# Nanobody design against the DRBM domain of ribonuclease 3

The target was the double-stranded RNA-binding domain (DRBM) of ribonuclease 3 from Wigglesworthia glossinidia brevipalpis.

Target sequence: DPKTRLQEYLQGNKFSLPQYYIKNITGESHNQEFTICCFIDDLKKSVIGYGKTRRKAEQSAAKQALLLFNI

Starting nanobody (VHH): EVQLLESGGGLVQAGDSLRLSCAASGRTGIINIMGWFRQAPGKEREFVAAIDGEDGSTYYADSVKGRFTISRDNAKNTVYLQMNSLKPEDTAIYYCAATNRIIYGGRFRPSDFAYWGQGTQVTVSS

Predicted starting complex, target first:
């Protein structure tokens, strides 16, 4: 699970936990698309993820954050 | 930006009910959680109630459980706080708050919220 992997990596490096924010929700109630930001406070950097549910978009954003660290 | 406007505060007797409203305007599509905090004279701002706009989950401070009910009218981007069985201890300025942050576990601190109303006074006399 990319959220768990990111959390473990950041904790292992003595960083703050990632913060997740909704940036946008588009589409109708039965066909929504979430855009979610994952903010890494210690780096002052954000990455974006997308998904059809809030949870899936969070996972997508966490995968993008892992790529920032080449993991 | 998001603007929040509270209404419904006032002076009531212990045991009475009041209903607070908070209307959101502006860029409301990014709001994930809306809720209420309150601040009594000389005290820190404390959490009262919140509602998650995505899944409808509601959260309450222990001191208000069973007496207060938060609800949301999605069509009007408005949340309500129905306050029943009011006590003098409920006297405070009530602030509407909103955030686009995703928060799990029901622990809500003022620092988690990006948008705030100006507050509405609720006074409960004995």
């Amino acid at each position: 699970d990319p959220k768990t992997r990111l959390q473990e990596y950041l904790q292992g490096n003595k960083f703050s936990l990632p913060q997740y924010y909704i940036k946008n929700i588009t589409g109708e109630s039965h066909n929504q698309e979430f855009t979610i930001c994952c903010f890494i406070d210690d780096l002052k950097k954000s990455v974006i993820g997308y998904g059809k549910t809030r949870r899936k978009a969070e996972q997508s954003a966490a995968k993008q954050a892992l790529l920032l660290f080449n993991i | 930006e998001v603007q929040l406007l509270e209404s419904g505060g006032g002076l009531v007797q212990a045991g009475d009910s009041l209903r607070l409203s908070c209307a959101a305007s502006g860029r409301t599509g990014i709001i994930n959680i809306m809720g209420w905090f309150r601040q009594a004279p000389g005290k820190e701002r404390e959490f009262v109630a919140a509602i998650d706009g995505e899944d409808g989950s509601t959260y309450y401070a222990d001191s208000v459980k069973g007496r207060f009910t938060i609800s949301r009218d999605n069509a009007k981007n408005t949340v309500y706080l129905q306050m029943n069985s009011l006590k003098p201890e409920d006297t405070a300025i009530y602030y509407c708050a909103a955030t686009n942050r995703i928060i799990y576990g029901g622990r809500f601190r003022p620092s988690d919220f990006a948008y705030w109303g100006q507050g509405t006074q609720v006074t409960v006399s004995s």

The site centred on a target strand containing Gln19, Tyr20, Tyr21 and Ile22, beside a helix bearing Arg54 and Glu58. The nanobody met it with all three binding loops, CDR1 to CDR3. Numbering is sequential along each chain and follows no antibody scheme.

All structures and binding effects here were model predictions, and experiments might show otherwise. Each candidate was made from, and compared with, the best design so far, called the template.

## 1. R101M

R101M in CDR3 underperformed in silico. The binder's Arg101 had lain against target Gln19 and Tyr21, and with methionine no reliable complex was modelled. Methionine is long and flexible too, so arginine's flat, charged tip may have mattered on this polar and aromatic surface.

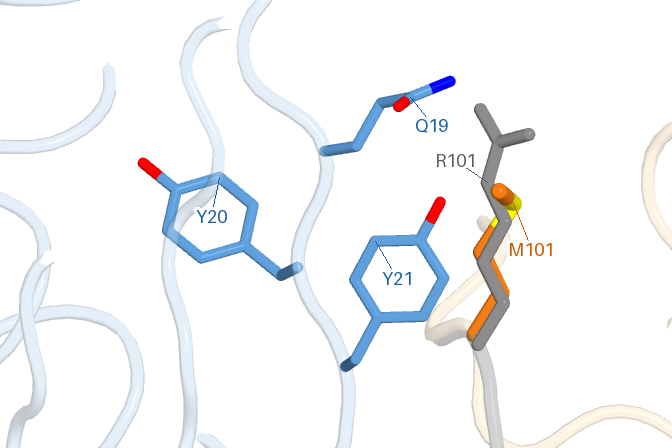
R101M beside target Gln19, Tyr20 and Tyr21, with the old side chain gray, the new one orange and target residues blue, as in all close-ups. Throughout, dashed lines are the polar contacts of just the one model drawn; the text follows the consensus of the predictions, so the two can differ.

## 2. N100M

N100M in CDR3 brought a large predicted loss. The binder's Asn100 had touched target Tyr21 and hydrogen-bonded to the backbone of target Ile22 through both its main chain and its side chain. Methionine lacks that side-chain amide, which may explain why the candidate had no dependable pose.

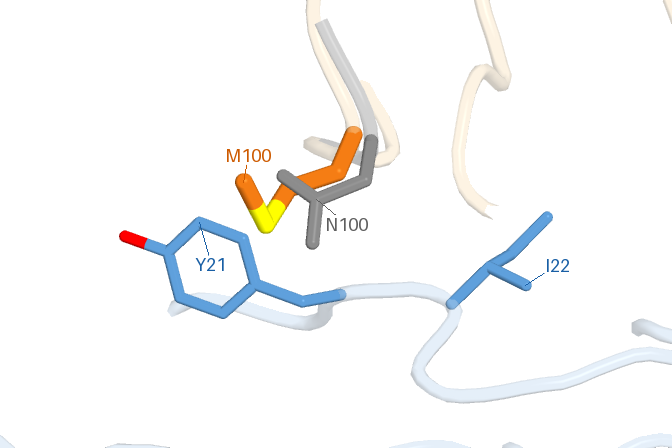
N100M with target Tyr21 and Ile22.

## 3. G29F

G29F in CDR1 left predicted affinity about level. The binder's Gly29 had only grazed target Ile25, whereas phenylalanine rested on target Asn24. The ring found room, but its new contact brought no evident benefit.

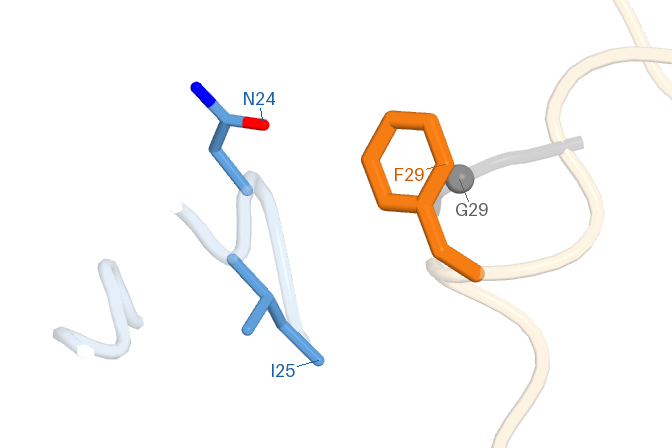
G29F with target Asn24 and Ile25.

## 4. D52Y

D52Y in CDR2 was neutral in silico. The binder's Asp52 had formed a salt bridge with target Arg54, while tyrosine made no lasting contact. The binder's Glu54 took up a salt bridge with the same arginine, probably making up for the loss.

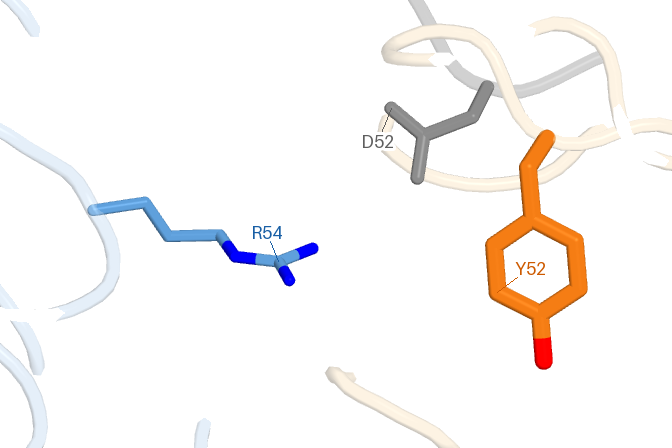
D52Y with target Arg54.

## 5. G29V

With G29V, predicted affinity rose. Valine gave up glycine's faint touch on target Ile25 and made no stable contact itself, but the neighbouring binder Ile30 now packed against target Asn24. A branched residue restricts the backbone more than glycine does, so it may have helped to position CDR1. This candidate became the template.

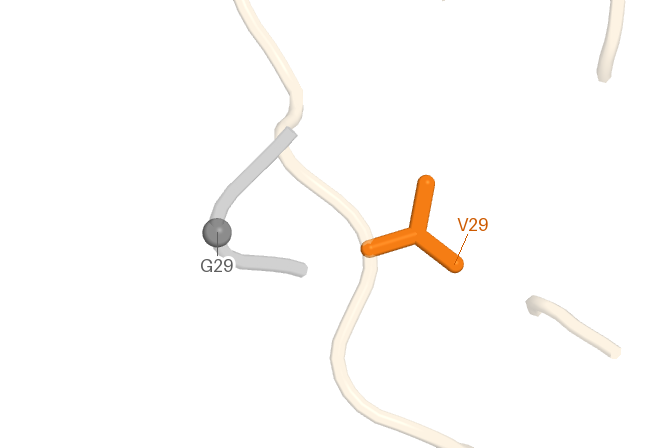
G29V, with the old binder laid onto the new pose and no target residue near enough to draw.

## 6. I102A

The predicted effect of I102A in CDR3 was strongly negative. The binder's Ile102 had paired its backbone with target Tyr20 and nestled among target Tyr20, Ile22, Ile36, Arg54 and Glu58. Alanine gave no credible pose, presumably because a methyl group could not fill this space between strand and helix.

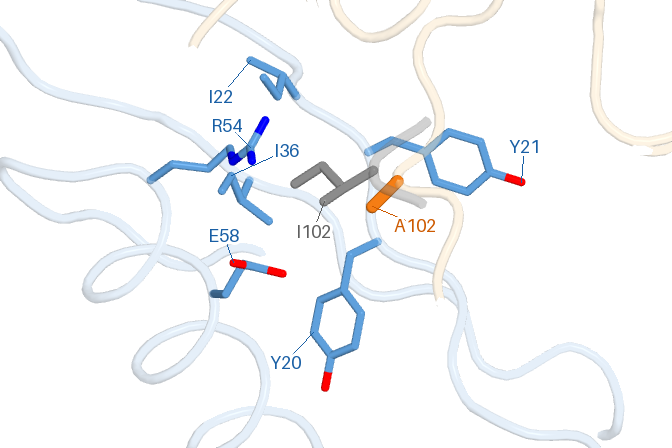
I102A laid onto the template's pose, with target Tyr20, Tyr21, Ile22, Ile36, Arg54 and Glu58.

## 7. E54T and R101Y

Combining E54T in CDR2 with R101Y in CDR3 made predicted affinity fall sharply. In the template, binder Glu54 had leaned on target Phe34 and Arg54, and binder Arg101 on target Gln19 and Tyr21. The pair shortened an acidic side chain, removed its charge and swapped a flexible cation for a ring. The resulting pose was uncertain, and neither replacement could be singled out.

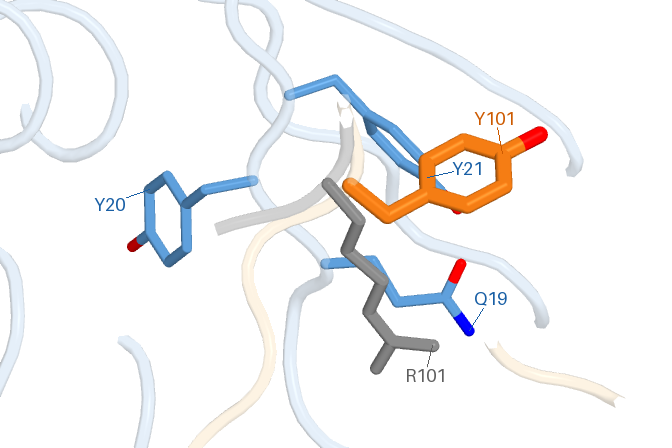
R101Y laid onto the template's pose, with target Gln19, Tyr20 and Tyr21.

## 8. I102V

The I102V candidate was predicted to bind more weakly. Valine kept the backbone hydrogen bond to target Tyr20 and the packing on target Tyr20, Ile22 and Arg54, but no longer reached target Ile36 or Glu58. Together with the larger loss for alanine, this suggested that the pocket needed isoleucine's full length.

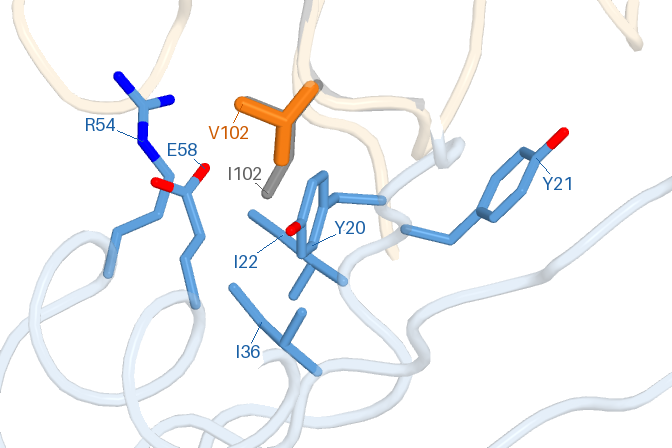
I102V with target Tyr20, Tyr21, Ile22, Ile36, Arg54 and Glu58.

## 9. V29R and R101L

V29R in CDR1 with R101L in CDR3 gave a predicted loss. Unlike valine, binder Arg29 lay on target Ile25 and hydrogen-bonded to target Gln32 and the backbone of target Gly27. Binder Arg27 also gained a hydrogen bond to the backbone of target Lys23.

Binder Leu101, however, only brushed target Gln19, Tyr20 and Tyr21. Binder Ile30 left target Asn24, binder Glu54 left target Phe34, and binder Asp55 lost its salt bridge with target Arg54. Given the methionine result, leucine was the likelier cause, though it was not tested alone.

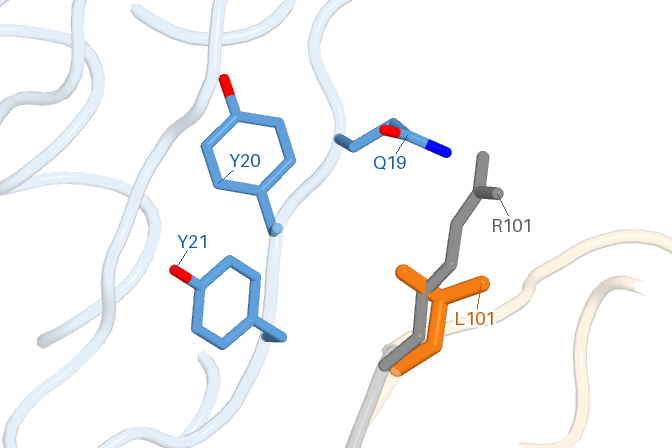
R101L with target Gln19, Tyr20 and Tyr21.

## 10. V29R and A114T

V29R with A114T in CDR3 outperformed the template in silico. Binder Arg29 again reached target Ile25, Gly27 and Gln32, and binder Arg27 again bonded to the backbone of target Lys23, this time without the losses elsewhere. Neither alanine nor threonine at binder position 114 engaged the target. Arginine's reach and hydrogen-bond donors offered a plausible explanation, although a contribution from threonine could not be excluded. Both replacements were carried forward.

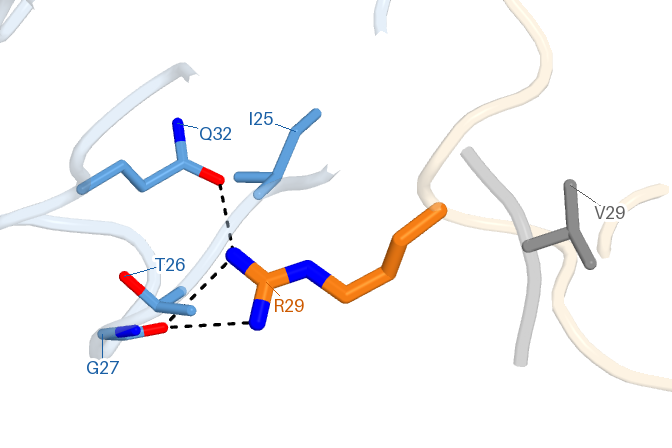
V29R, with the old binder laid onto the new pose, beside target Ile25, Thr26, Gly27 and Gln32.

## 11. N100Y

Predicted affinity fell steeply with N100Y. Tyrosine retained the contact with target Tyr21 and the main-chain pairing with target Ile22, but lost asparagine's side-chain hydrogen bond. Binder Arg101 stopped packing on target Gln19, and binder Tyr104 traded packing on target Glu58 for target Lys3 and Tyr20. A new hydrogen bond from binder Arg27 to target Asn24 did not compensate. As with methionine, a bulkier residue without the amide appeared to fit poorly.

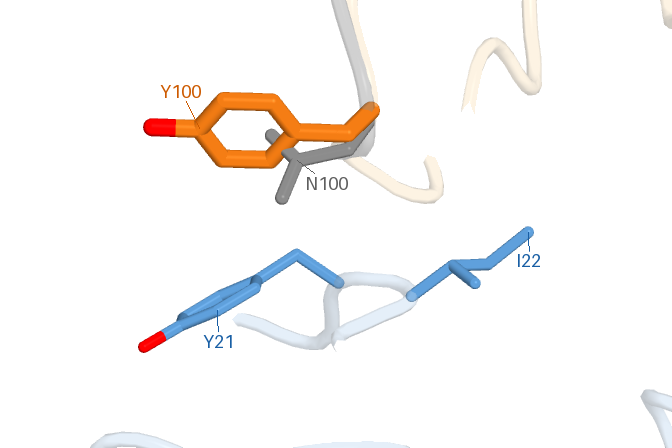
N100Y with target Tyr21 and Ile22.

## 12. G53T and R107N

G53T in CDR2 with R107N in CDR3 produced a predicted gain. Neither position had a persistent target contact before or after, so the contacts did not explain the result. Loop stiffening or reduced positive charge were possibilities, but the replacements were never separated. Both entered the template.

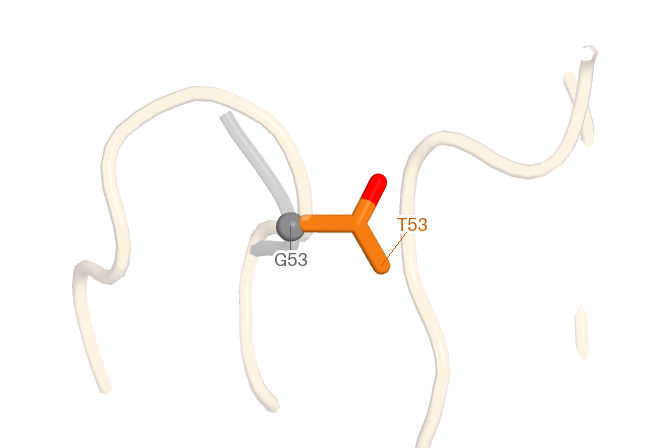
G53T, with no target residue near enough to draw.

## 13. R27Y and N100Y

R27Y in CDR1 with N100Y underperformed by a wide margin in silico. The pair removed the side chains through which binder Arg27 and Asn100 had bonded to the backbone of target Lys23 and Ile22, respectively, and no trustworthy pose emerged. N100Y had already caused a large predicted loss alone, so the effect of R27Y remained unknown.

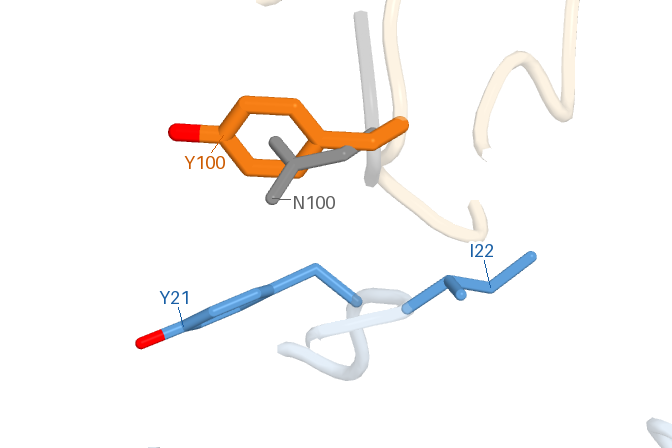
N100Y with target Tyr21 and Ile22.

## 14. R29L

The R29L candidate was predicted to bind far more weakly. Leucine kept none of binder Arg29's contacts with target Ile25, Gly27 and Gln32, and the bond from binder Arg27 to target Lys23 disappeared too. This single replacement supported a role for arginine itself, probably because a shorter, nonpolar side chain could not supply its hydrogen bonds.

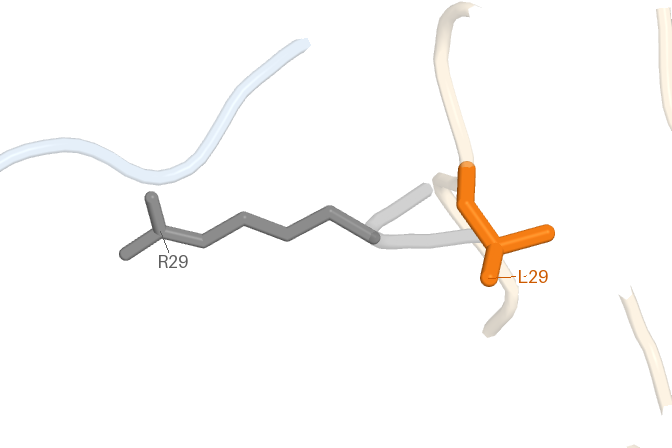
R29L, with the old binder laid onto the new pose and no target residue near enough to draw.

## 15. I33T

I33T in CDR1 had little predicted effect. Neither residue made a sustained target contact, consistent with this binder position tolerating a smaller, more polar side chain. The template stayed as it was.

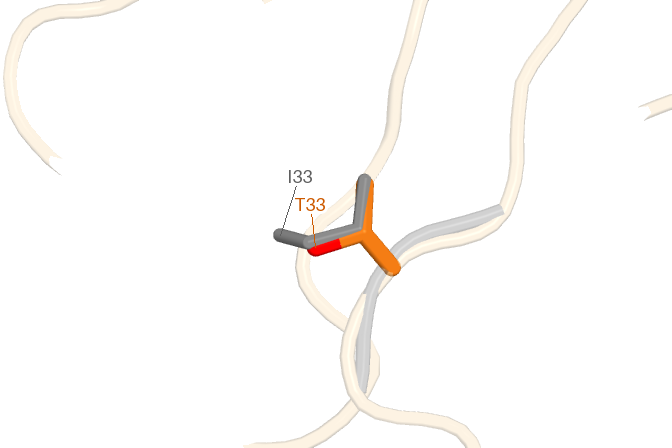
I33T, with no target residue near enough to draw.

## 16. N32D and R101P

N32D in CDR1 with R101P resulted in a large predicted loss. Binder Asn32 had packed against target Ile22 and Arg54 and hydrogen-bonded to the latter, while binder Arg101 had covered target Gln19 and Tyr21. No convincing complex was modelled. Aspartate might seem suited to an arginine partner, but it could not be judged apart from proline, which may have distorted the stretch of CDR3 that paired with the target strand.

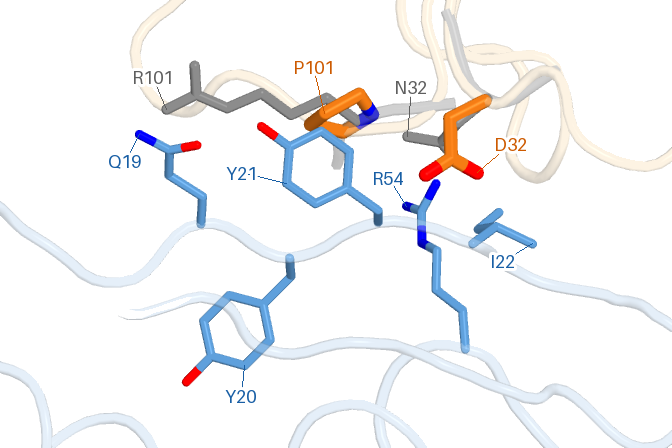
N32D and R101P laid onto the template's pose, with target Gln19, Tyr20, Tyr21, Ile22 and Arg54.

## 17. D112H

Predicted affinity was essentially unchanged by D112H in CDR3. Neither aspartate nor histidine at this binder position held a contact with the target, so the charge there seemed to matter little. The replacement was not kept.

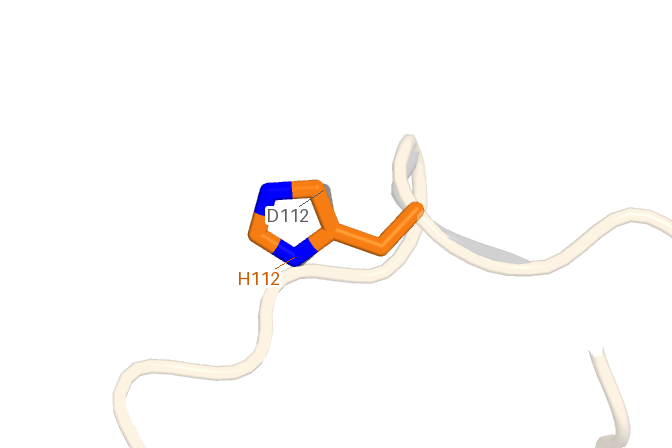
D112H, with no target residue near enough to draw.

## 18. D55Y and N100F

For D55Y in CDR2 with N100F, the predicted effect was heavily negative. Binder Asp55 had formed a salt bridge with target Arg54, and binder Asn100 had bonded to target Ile22. Aromatic rings replaced both polar groups, and the candidate could not be placed reliably. The loss matched the other results at position 100, but the share of D55Y was unresolved.

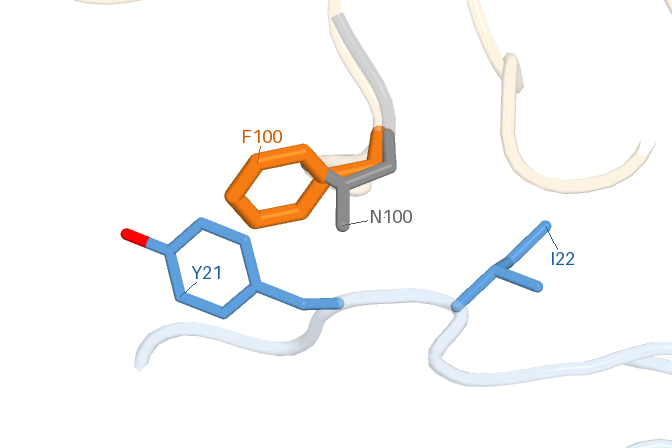
N100F laid onto the template's pose, with target Tyr21 and Ile22.

## 19. I30Q and N32Y

I30Q with N32Y, both in CDR1, greatly underperformed in silico. Binder Ile30 and Asn32 had both rested on target Ile22, with Asn32 also bonding to target Arg54. The candidate's pose was unreliable. Glutamine may have weakened a hydrophobic contact, or tyrosine may have crowded the site, but the pair could not distinguish these explanations.

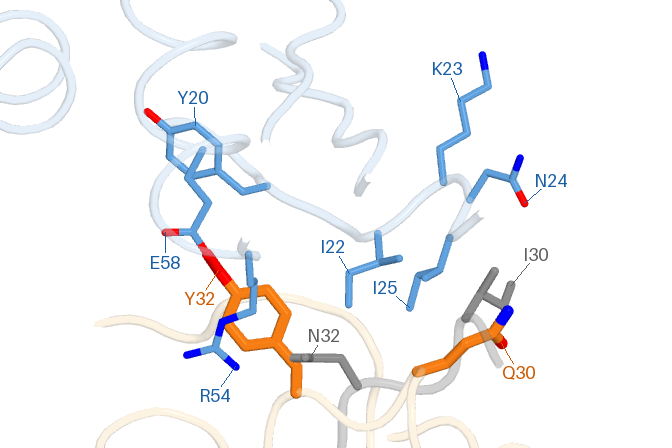
N32Y and I30Q with target Tyr20, Ile22, Lys23, Asn24, Ile25, Arg54 and Glu58.

## The resulting design

Candidate 12 was the best overall, carrying G29R, G53T, R107N and A114T relative to the start. It was predicted to bind far more tightly than the starting nanobody, with a confidently modelled interface.

Final sequence: EVQLLESGGGLVQAGDSLRLSCAASGRTRIINIMGWFRQAPGKEREFVAAIDTEDGSTYYADSVKGRFTISRDNAKNTVYLQMNSLKPEDTAIYYCAATNRIIYGGNFRPSDFTYWGQGTQVTVSS

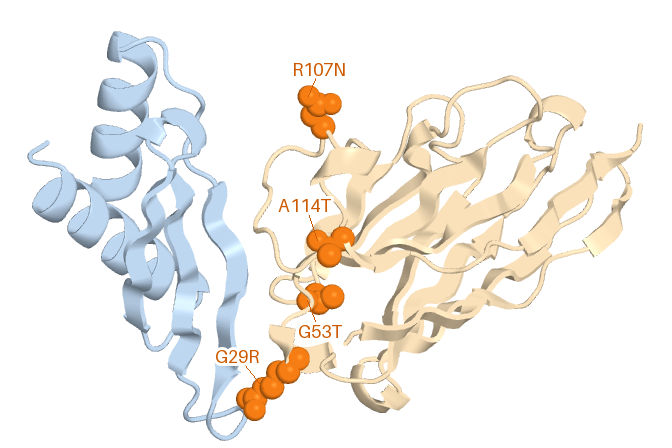
The final complex, with the target pale blue, the binder pale orange and side chains that differ from the start as orange spheres.

## What the predictions favored

The predictions favored a CDR3 paired with the target strand. That meant a compact amide, binder Asn100, bonding to the backbone of target Ile22, and binder Arg101 lying across target Gln19 and Tyr21. Binder Ile102 supplied the hydrophobic bulk to fill the pocket and reach target Ile36. Binder Tyr104 bonded to target Glu58, but was never varied.

In CDR1, a long hydrogen-bond donor, Arg29, was favored for reaching target Gly27 and Gln32. Binder Arg27, Ile30 and Asn32 also made contacts, though none was replaced alone. In CDR2, the acidic binder residues Asp52, Glu54 and Asp55 gathered around target Arg54, with Asp52 replaceable in the starting design.

The predictions argued against larger hydrophobic or aromatic residues at binder position 100, smaller ones at 102, and leucine in place of Arg29. Every candidate that gave up Arg101 also underperformed in silico.